Engineer: The target is the DUF5072 domain-containing protein from Enterococcaceae.

Target sequence: MIEQLALSDLLSGVLNVLRQSIKDIPILDYVPKDQDIPFVNVEVVGVEPVPSKTMWKDKYIIYIHGWADGSESSVPIFDIADKIREAMTVAVKLPEGYNLLLQKPEGVQRILQDEADVRHVVVGYALTVTYGFKIKI

Starting minibinder: SILDAIDEIYDSVEDLRRDWIDEREQAIEDGESQEIIQATLSIAQTLFETVSSLAMLYRRVKKALANQ

Predicted structure:
């Protein structure tokens, strides 16, 4: 019986898509304590069941974070946000047994400015995944 | 040093975050309830946010000290 998609498999799929499009910036699944700016990291924010009579479905909420120098302008952080959005026009690939029904942009969730020199953008995506059939009605 | 203190806290929270990711994977494998599985994700997310804040704090302090 196929189980709910593991977070590591979801993350790997998203990381792969980002890394295929964004070659010059590190794409990570956490924030290292001394990571050079700029970088991108991916966070799974939530998993919500989606009602369906015939199939098991979950909606995964993903935040993709960009971090850039903001000491001179907002252009670097906007460029990262654009690169993220462009990369995510390509569908995430999932392991056998899991099907991606929808990869929906949720838009820029936040733009934060640290008083020092770091800008931080959060771009949201919702991925709806099916992974098996329910007992027939 | 203050950097060493921040580093030690960062490492501890990051280790805990990774442990809770492992707990989620174990809970899925063990067939635990969706409520339990969701709780492990929520804990890991909170730890992710804490790690991110510590990383930025470390970076900020390191820069401040280098500008002395």
């Amino acid at each position: 019986m196929i189980e709910q998609l593991a977070l590591s498999d979801l993350l790997s799929g998203v990381l792969n898509v980002l890394r295929q499009s964004i070659k010059d910036i590190p794409i990570l699944d956490y924030v290292p304590k001394d990571q050079d700016i700029p970088f991108v990291n991916v966070e799974v924010v939530g998993v919500e069941p989606v009602p369906s009579k015939t199939m098991w479905k979950d909606k995964y909420i993903i935040y993709i974070h960009g971090w850039a120098d903001g000491s001179e302008s907002s252009v670097p952080i906007f460029d990262i946000a654009d690169k993220i959005r462009e990369a995510m026009t390509v569908a995430v690939k999932l392991p056998e047994g899991y099907n991606l029904l929808l990869q929906k942009p949720e838009g820029v969730q936040r733009i934060l400015q640290d008083e020092a020199d770091v800008r931080h953008v959060v771009v949201g995506y919702a991925l709806t995944v099916t992974y098996g059939f329910k007992i027939k009605i | 040093s203050i950097l060493d203190a921040i580093d030690e806290i960062y490492d501890s929270v990051e280790d805990l975050r990774r442990d809770w990711i492992d707990e989620r994977e174990q809970a899925i494998e063990d067939g635990e309830s969706q409520e339990i599985i969701q709780a492990t994700l929520s804990i890991a997310q909170t730890l992710f946010e804490t790690v991110s804040s510590l990383a930025m704090l470390y970076r900020r302090v390191k820069k401040a000290l280098a500008n002395q």

Analyst: All structures and effects on binding here are computational predictions, not measurements.

Engineer: What happens with R18→Y + R24→W + A55→E in the binder?

Analyst: Predicted affinity is lower, so the starting design remains the reference. In the binder's first helix, R18 grazes target Y30, while R24 hydrogen-bonds to target Q4 and rests on L7. In its second helix, A55 sits against target V31 and K33. The variant cannot be placed reliably, and no single replacement can be blamed.

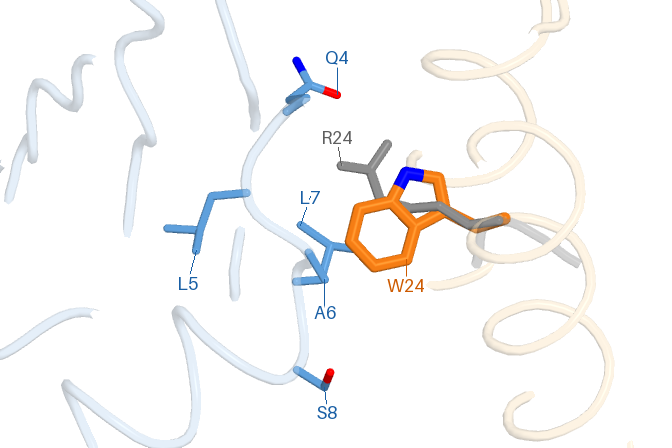
Binder R24→W, overlaid on the reference pose near target Q4 and L7, with the old side chain gray, the new one orange and target residues blue. In every panel, a dashed line is a polar contact in that particular model; some don't hold up in repeat predictions, and the text doesn't count them.

Engineer: And D7→Q, early in the first helix?

Analyst: Predicted affinity is about the same. Glutamine still lies against target K33 but lacks the charge for aspartate's salt bridge. The bridge from binder K63 to target D117 also goes, suggesting that neither pair is essential here.

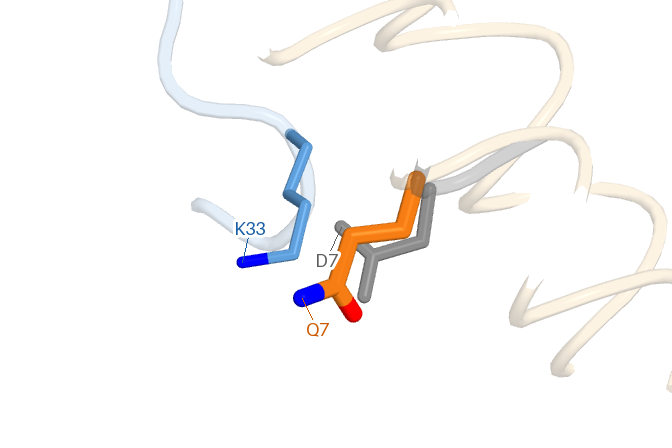
Binder D7→Q beside target K33.

Engineer: What about Y58→G in the second helix?

Analyst: There is no clear predicted change. Glycine gives up the ring's packing against target K33 and D34. Binder D7 also loses target K33, and binder R24 loses target L7, while binder Q34 picks up target P49. The ring appears dispensable.

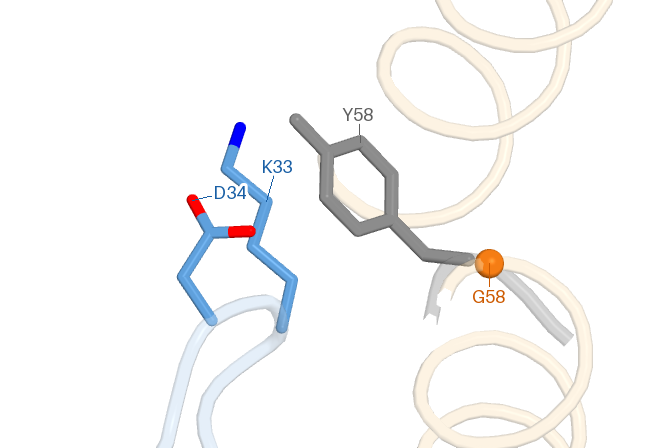
Binder Y58→G with target K33 and D34.

Engineer: How does E29→G fare?

Analyst: It leaves predicted affinity level. Neither residue at this first-helix position holds a steady target contact. Binder R24 and Q34 gain packing against target V47 and P49, respectively, without evident benefit.

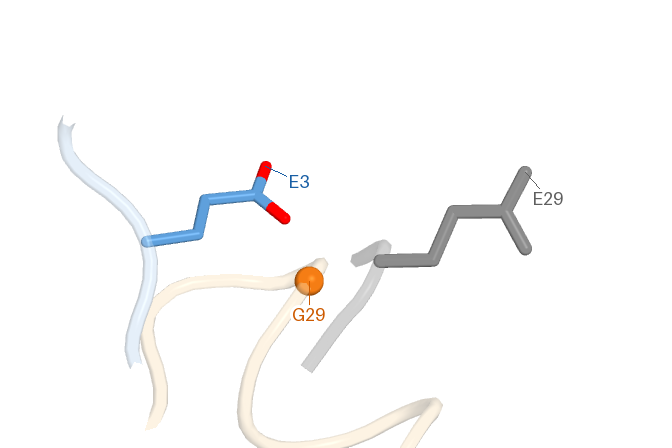
Binder E29→G near target E3.

Engineer: And S52→L + A55→E + R60→I, all in the second helix?

Analyst: That is a predicted loss. In the reference, binder S52 and A55 lie against target V31, and binder R60 pairs with target D114. Larger side chains might crowd that valine, and isoleucine cannot form a salt bridge, but the variant's placement is too uncertain to check either idea.

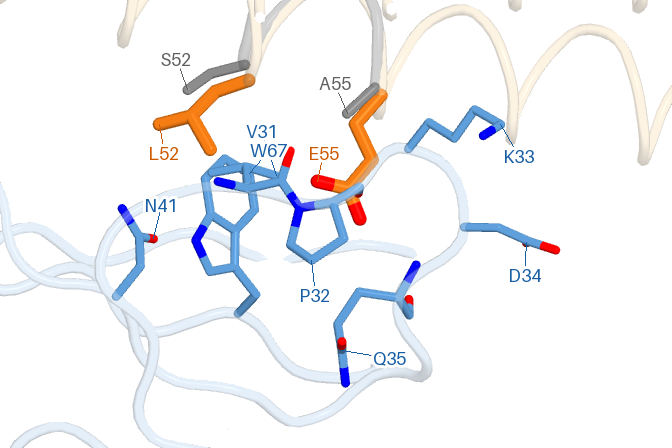
Binder A55→E and S52→L, overlaid on the reference pose near target V31, K33 and W67.

Engineer: What does R18→K do?

Analyst: Predicted affinity holds steady. Arginine only brushes target Y30, and lysine keeps the positive charge without a lasting contact, so little seems to be given up.

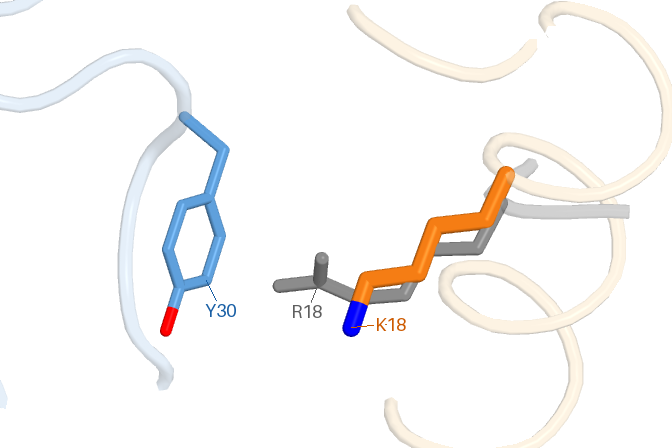
Binder R18→K beside target Y30.

Engineer: And E25→D in the first helix?

Analyst: The prediction is essentially unchanged. Glutamate skims target A6, L7 and S8, whereas the shorter aspartate hydrogen-bonds to S8 and the backbone of L7. Such bonds may only repay the cost of shedding water. The reference is still the starting design.

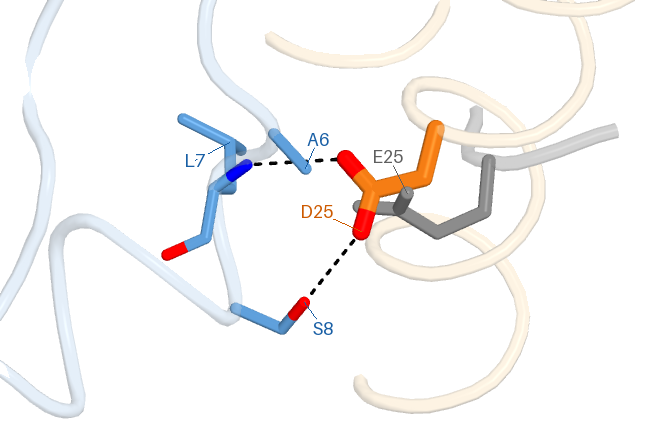
Binder E25→D with target A6, L7 and S8.

Engineer: How about E14→Q + Q34→N + A55→L?

Analyst: Predicted affinity falls, and no dependable pose emerges. Binder E14 and Q34 originally just graze target Y30 and Q4, respectively, while binder A55 fits against target V31 and K33. Each variant enlarging that alanine fares worse, hinting at limited room, though other replacements always accompany it.

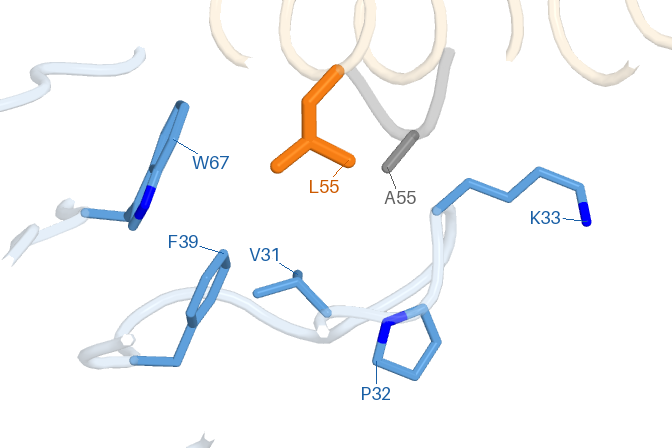
Binder A55→L among target V31, K33, F39 and W67.

Engineer: What about K62→F, late in the second helix?

Analyst: It brings a predicted loss. Lysine forms a salt bridge with target D34, which an uncharged ring cannot reproduce. That is a plausible cause, although the variant's own contacts are unresolved.

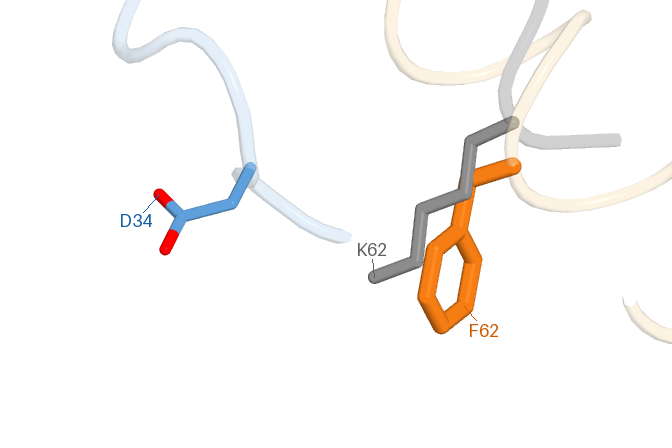
Binder K62→F beside target D34.

Engineer: And R59→W, a turn earlier?

Analyst: Predicted affinity is lower. Arginine lies against I37 in a target loop. The rigid tryptophan may fit poorly where a flexible, charged chain sits, but there is no trustworthy pose to confirm it.

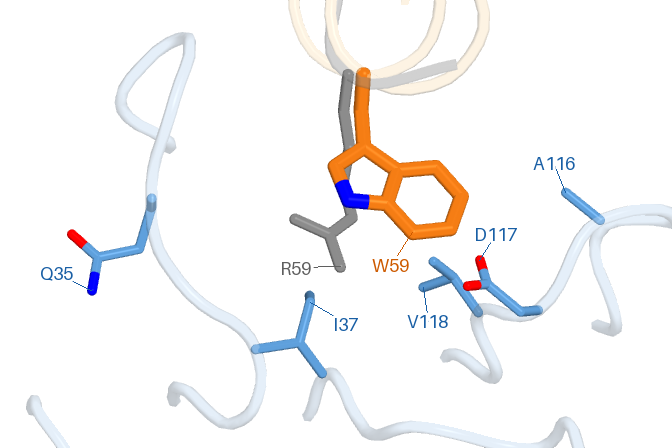
Binder R59→W, overlaid on the reference pose near target I37, D117 and V118.

Engineer: What comes of R17→K + L41→P + Y58→K?

Analyst: A predicted loss, with the binder's placement uncertain. In the reference, binder R17 brushes target Y30, binder L41 covers target L7, G46 and V47, and binder Y58 meets target K33 and D34. Proline could both remove hydrophobic packing and distort the second helix, though its effect is not isolated.

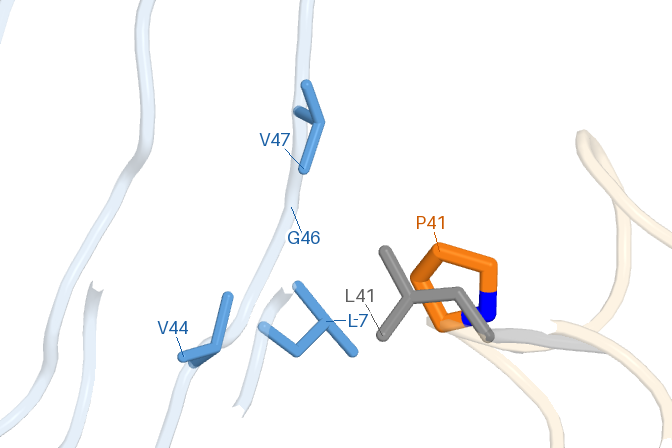
Binder L41→P, overlaid on the reference pose near target L7, G46 and V47.

Engineer: How does R59→I compare with the reference?

Analyst: Its predicted affinity is lower, and it has no well-defined pose. Although arginine's partner is the hydrophobic target I37, neither isoleucine nor tryptophan substitutes for it. Length or positive charge may matter more than hydrophobicity here.

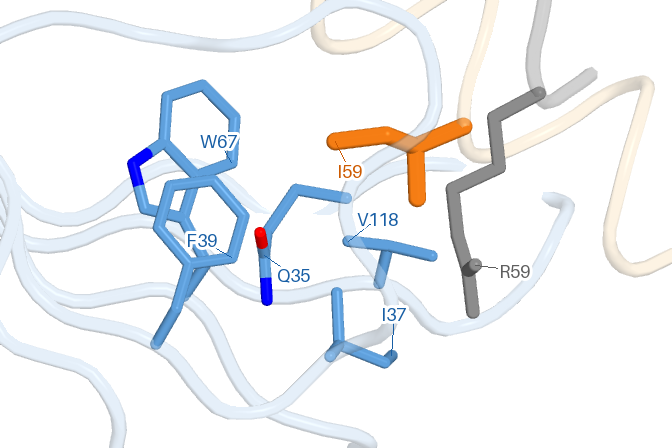
Binder R59→I with target I37, F39, W67 and V118.

Engineer: And R18→D?

Analyst: This variant shows a predicted loss. Arginine's faint contact with target Y30 does not explain it, and the new contacts are uncertain. Since lysine is tolerated, charge reversal is a reasonable suspect, perhaps through repulsion from target D29.

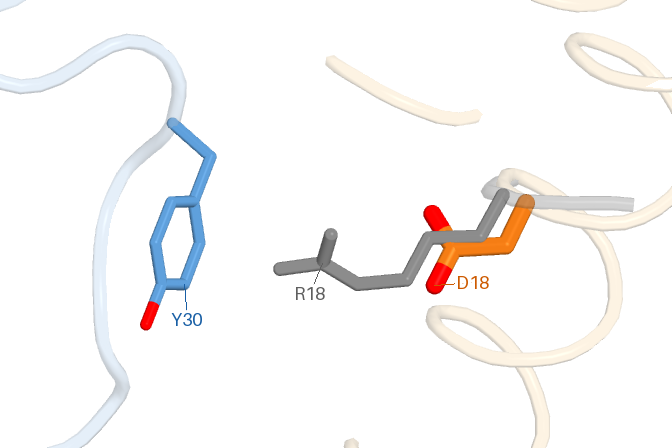
Binder R18→D, overlaid on the reference pose beside target Y30.

Engineer: What about F48→N, midway along the second helix?

Analyst: That gives a large predicted gain and becomes the reference. Phenylalanine rests against E43 on a target strand; asparagine keeps that contact and adds a hydrogen bond. An amide probably suits the carboxylate better than a nonpolar ring does. Binder L41 also gains target V44 and V45, and binder Q34 reaches target P49, while binder A55 leaves target V31.

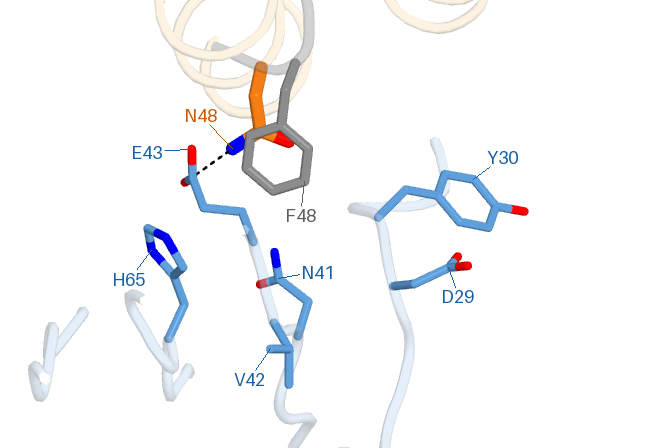
Binder F48→N with target N41, E43 and H65.

Engineer: What does D19→Y do on that background?

Analyst: Predicted affinity is much lower, so aspartate stays. Neither residue at this first-helix position steadily touches the target. Binder L41 loses its packing against target V45, but the contacts do not explain so large an effect.

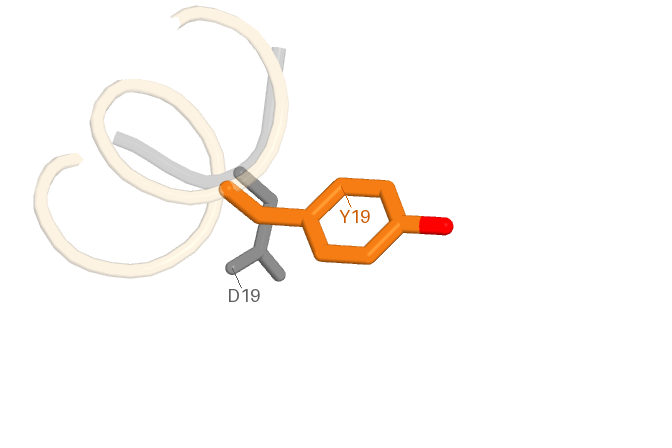
Binder D19→Y, with no target residue close enough to draw.

Engineer: And D7→S + I9→E + I28→L in the first helix?

Analyst: Predicted affinity is higher, and all three enter the reference. Serine trades the salt bridge to target K33 for a hydrogen bond, while binder D11 takes over the charge pairing. Binder L28 settles against target Q4, which isoleucine only grazes. Binder position 9 has no steady contact either way, and binder L41 loses target V44. The credit belongs to the combination.

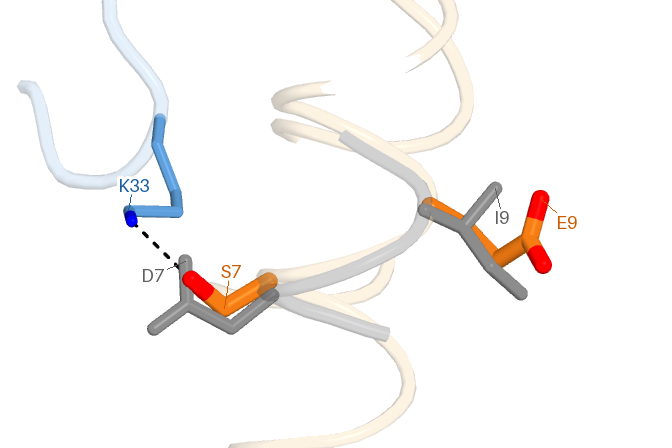
Binder D7→S and I9→E, shown with target K33.

Engineer: How does Y10→S + L41→E + K62→R fare?

Analyst: It is a large predicted loss, with no reliable pose. Binder Y10 normally hydrogen-bonds to the backbone of target V31 and K33 and lies against P32 and K33; serine is probably too short for that. Glutamate puts a charge where binder L41 meets target V45 and G46. Arginine could preserve binder K62's bridge to target D34, making the other two likelier causes, though neither is isolated.

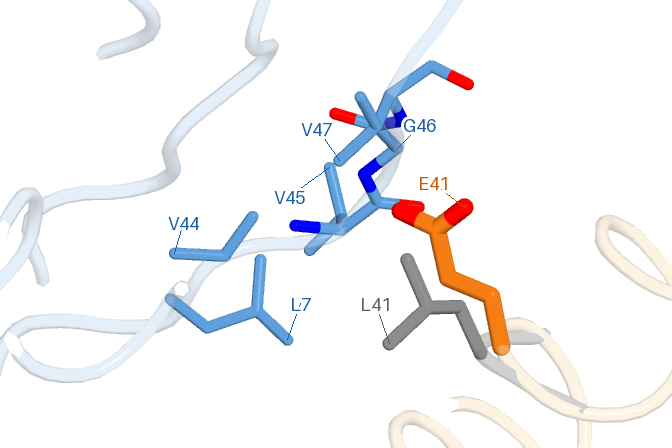
Binder L41→E, overlaid on the reference pose near target V44, V45, G46 and V47.

Engineer: What about R24→A?

Analyst: A predicted gain makes this the reference. Alanine gives up arginine's hydrogen bond to target Q4 and scarcely reaches target L7. However, binder E25 now nestles against target A6 and L7 and hydrogen-bonds to the latter's backbone. Removing the long side chain may let its neighbor approach more closely.

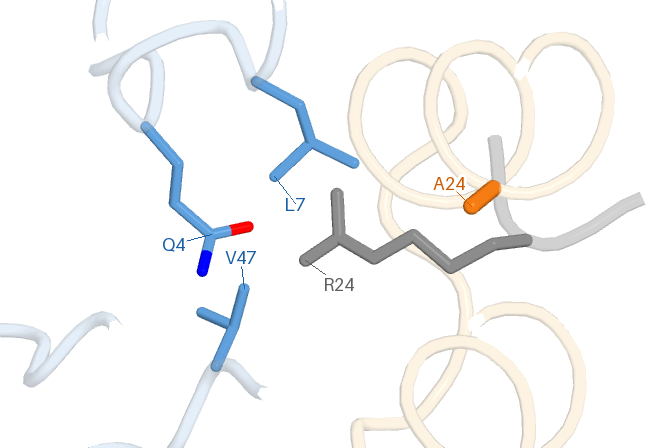
Binder R24→A with target Q4, L7 and V47.

Engineer: And R59→E?

Analyst: Predicted affinity drops sharply, so arginine stays. It packs against target I37 and V118, whereas glutamate holds no steady contact. Binder S7 and Y10 also lose hydrogen bonds to target K33, and binder Y58 loses target D34. Lost packing and repulsion from acidic target residues such as D117 may both contribute.

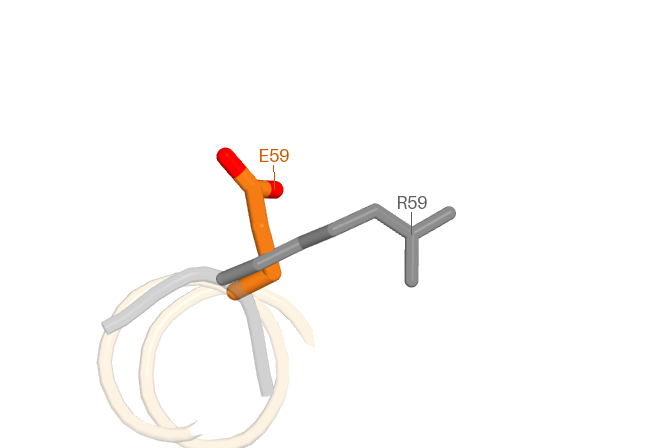
Binder R59→E, with the old binder overlaid on the new pose and no target residue close enough to draw.

Engineer: Which design comes out best overall?

Analyst: The one carrying D7→S + I9→E + R24→A + I28→L + F48→N, a large predicted gain over the start, with a confidently modelled interface.

Final sequence: SILDAISEEYDSVEDLRRDWIDEAEQALEDGESQEIIQATLSIAQTLNETVSSLAMLYRRVKKALANQ

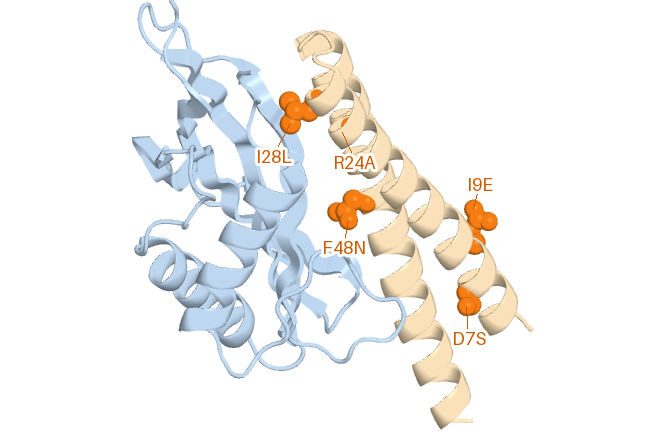
The final complex, with the target pale blue, the binder pale orange and side chains that differ from the start as orange spheres.

Engineer: What does this target want from a binder?

Analyst: The predictions favor a small polar hydrogen-bonding partner for target E43, supplied by binder N48, alongside hydrophobic packing from binder L41 on target V45 and G46. Around target K33, they favor binder Y10 reaching the backbone, with S7 and D11 as polar partners, though that evidence comes from combined replacements. Near the target's N-terminus, they favor a small residue at binder position 24, with binder E25 and L28 making the contacts.

They also favor keeping binder R59 against target I37 and V118, binder K62 opposite target D34, and a positive charge at binder position 18, whose arginine pairs with target D29 in the final model. They argue against acids at binder positions 18 and 59, hydrophobic replacements at 59 and 62, and tyrosine at 19. Less certainly, they disfavor enlarging binder A55, shortening Y10, or putting proline or glutamate at 41.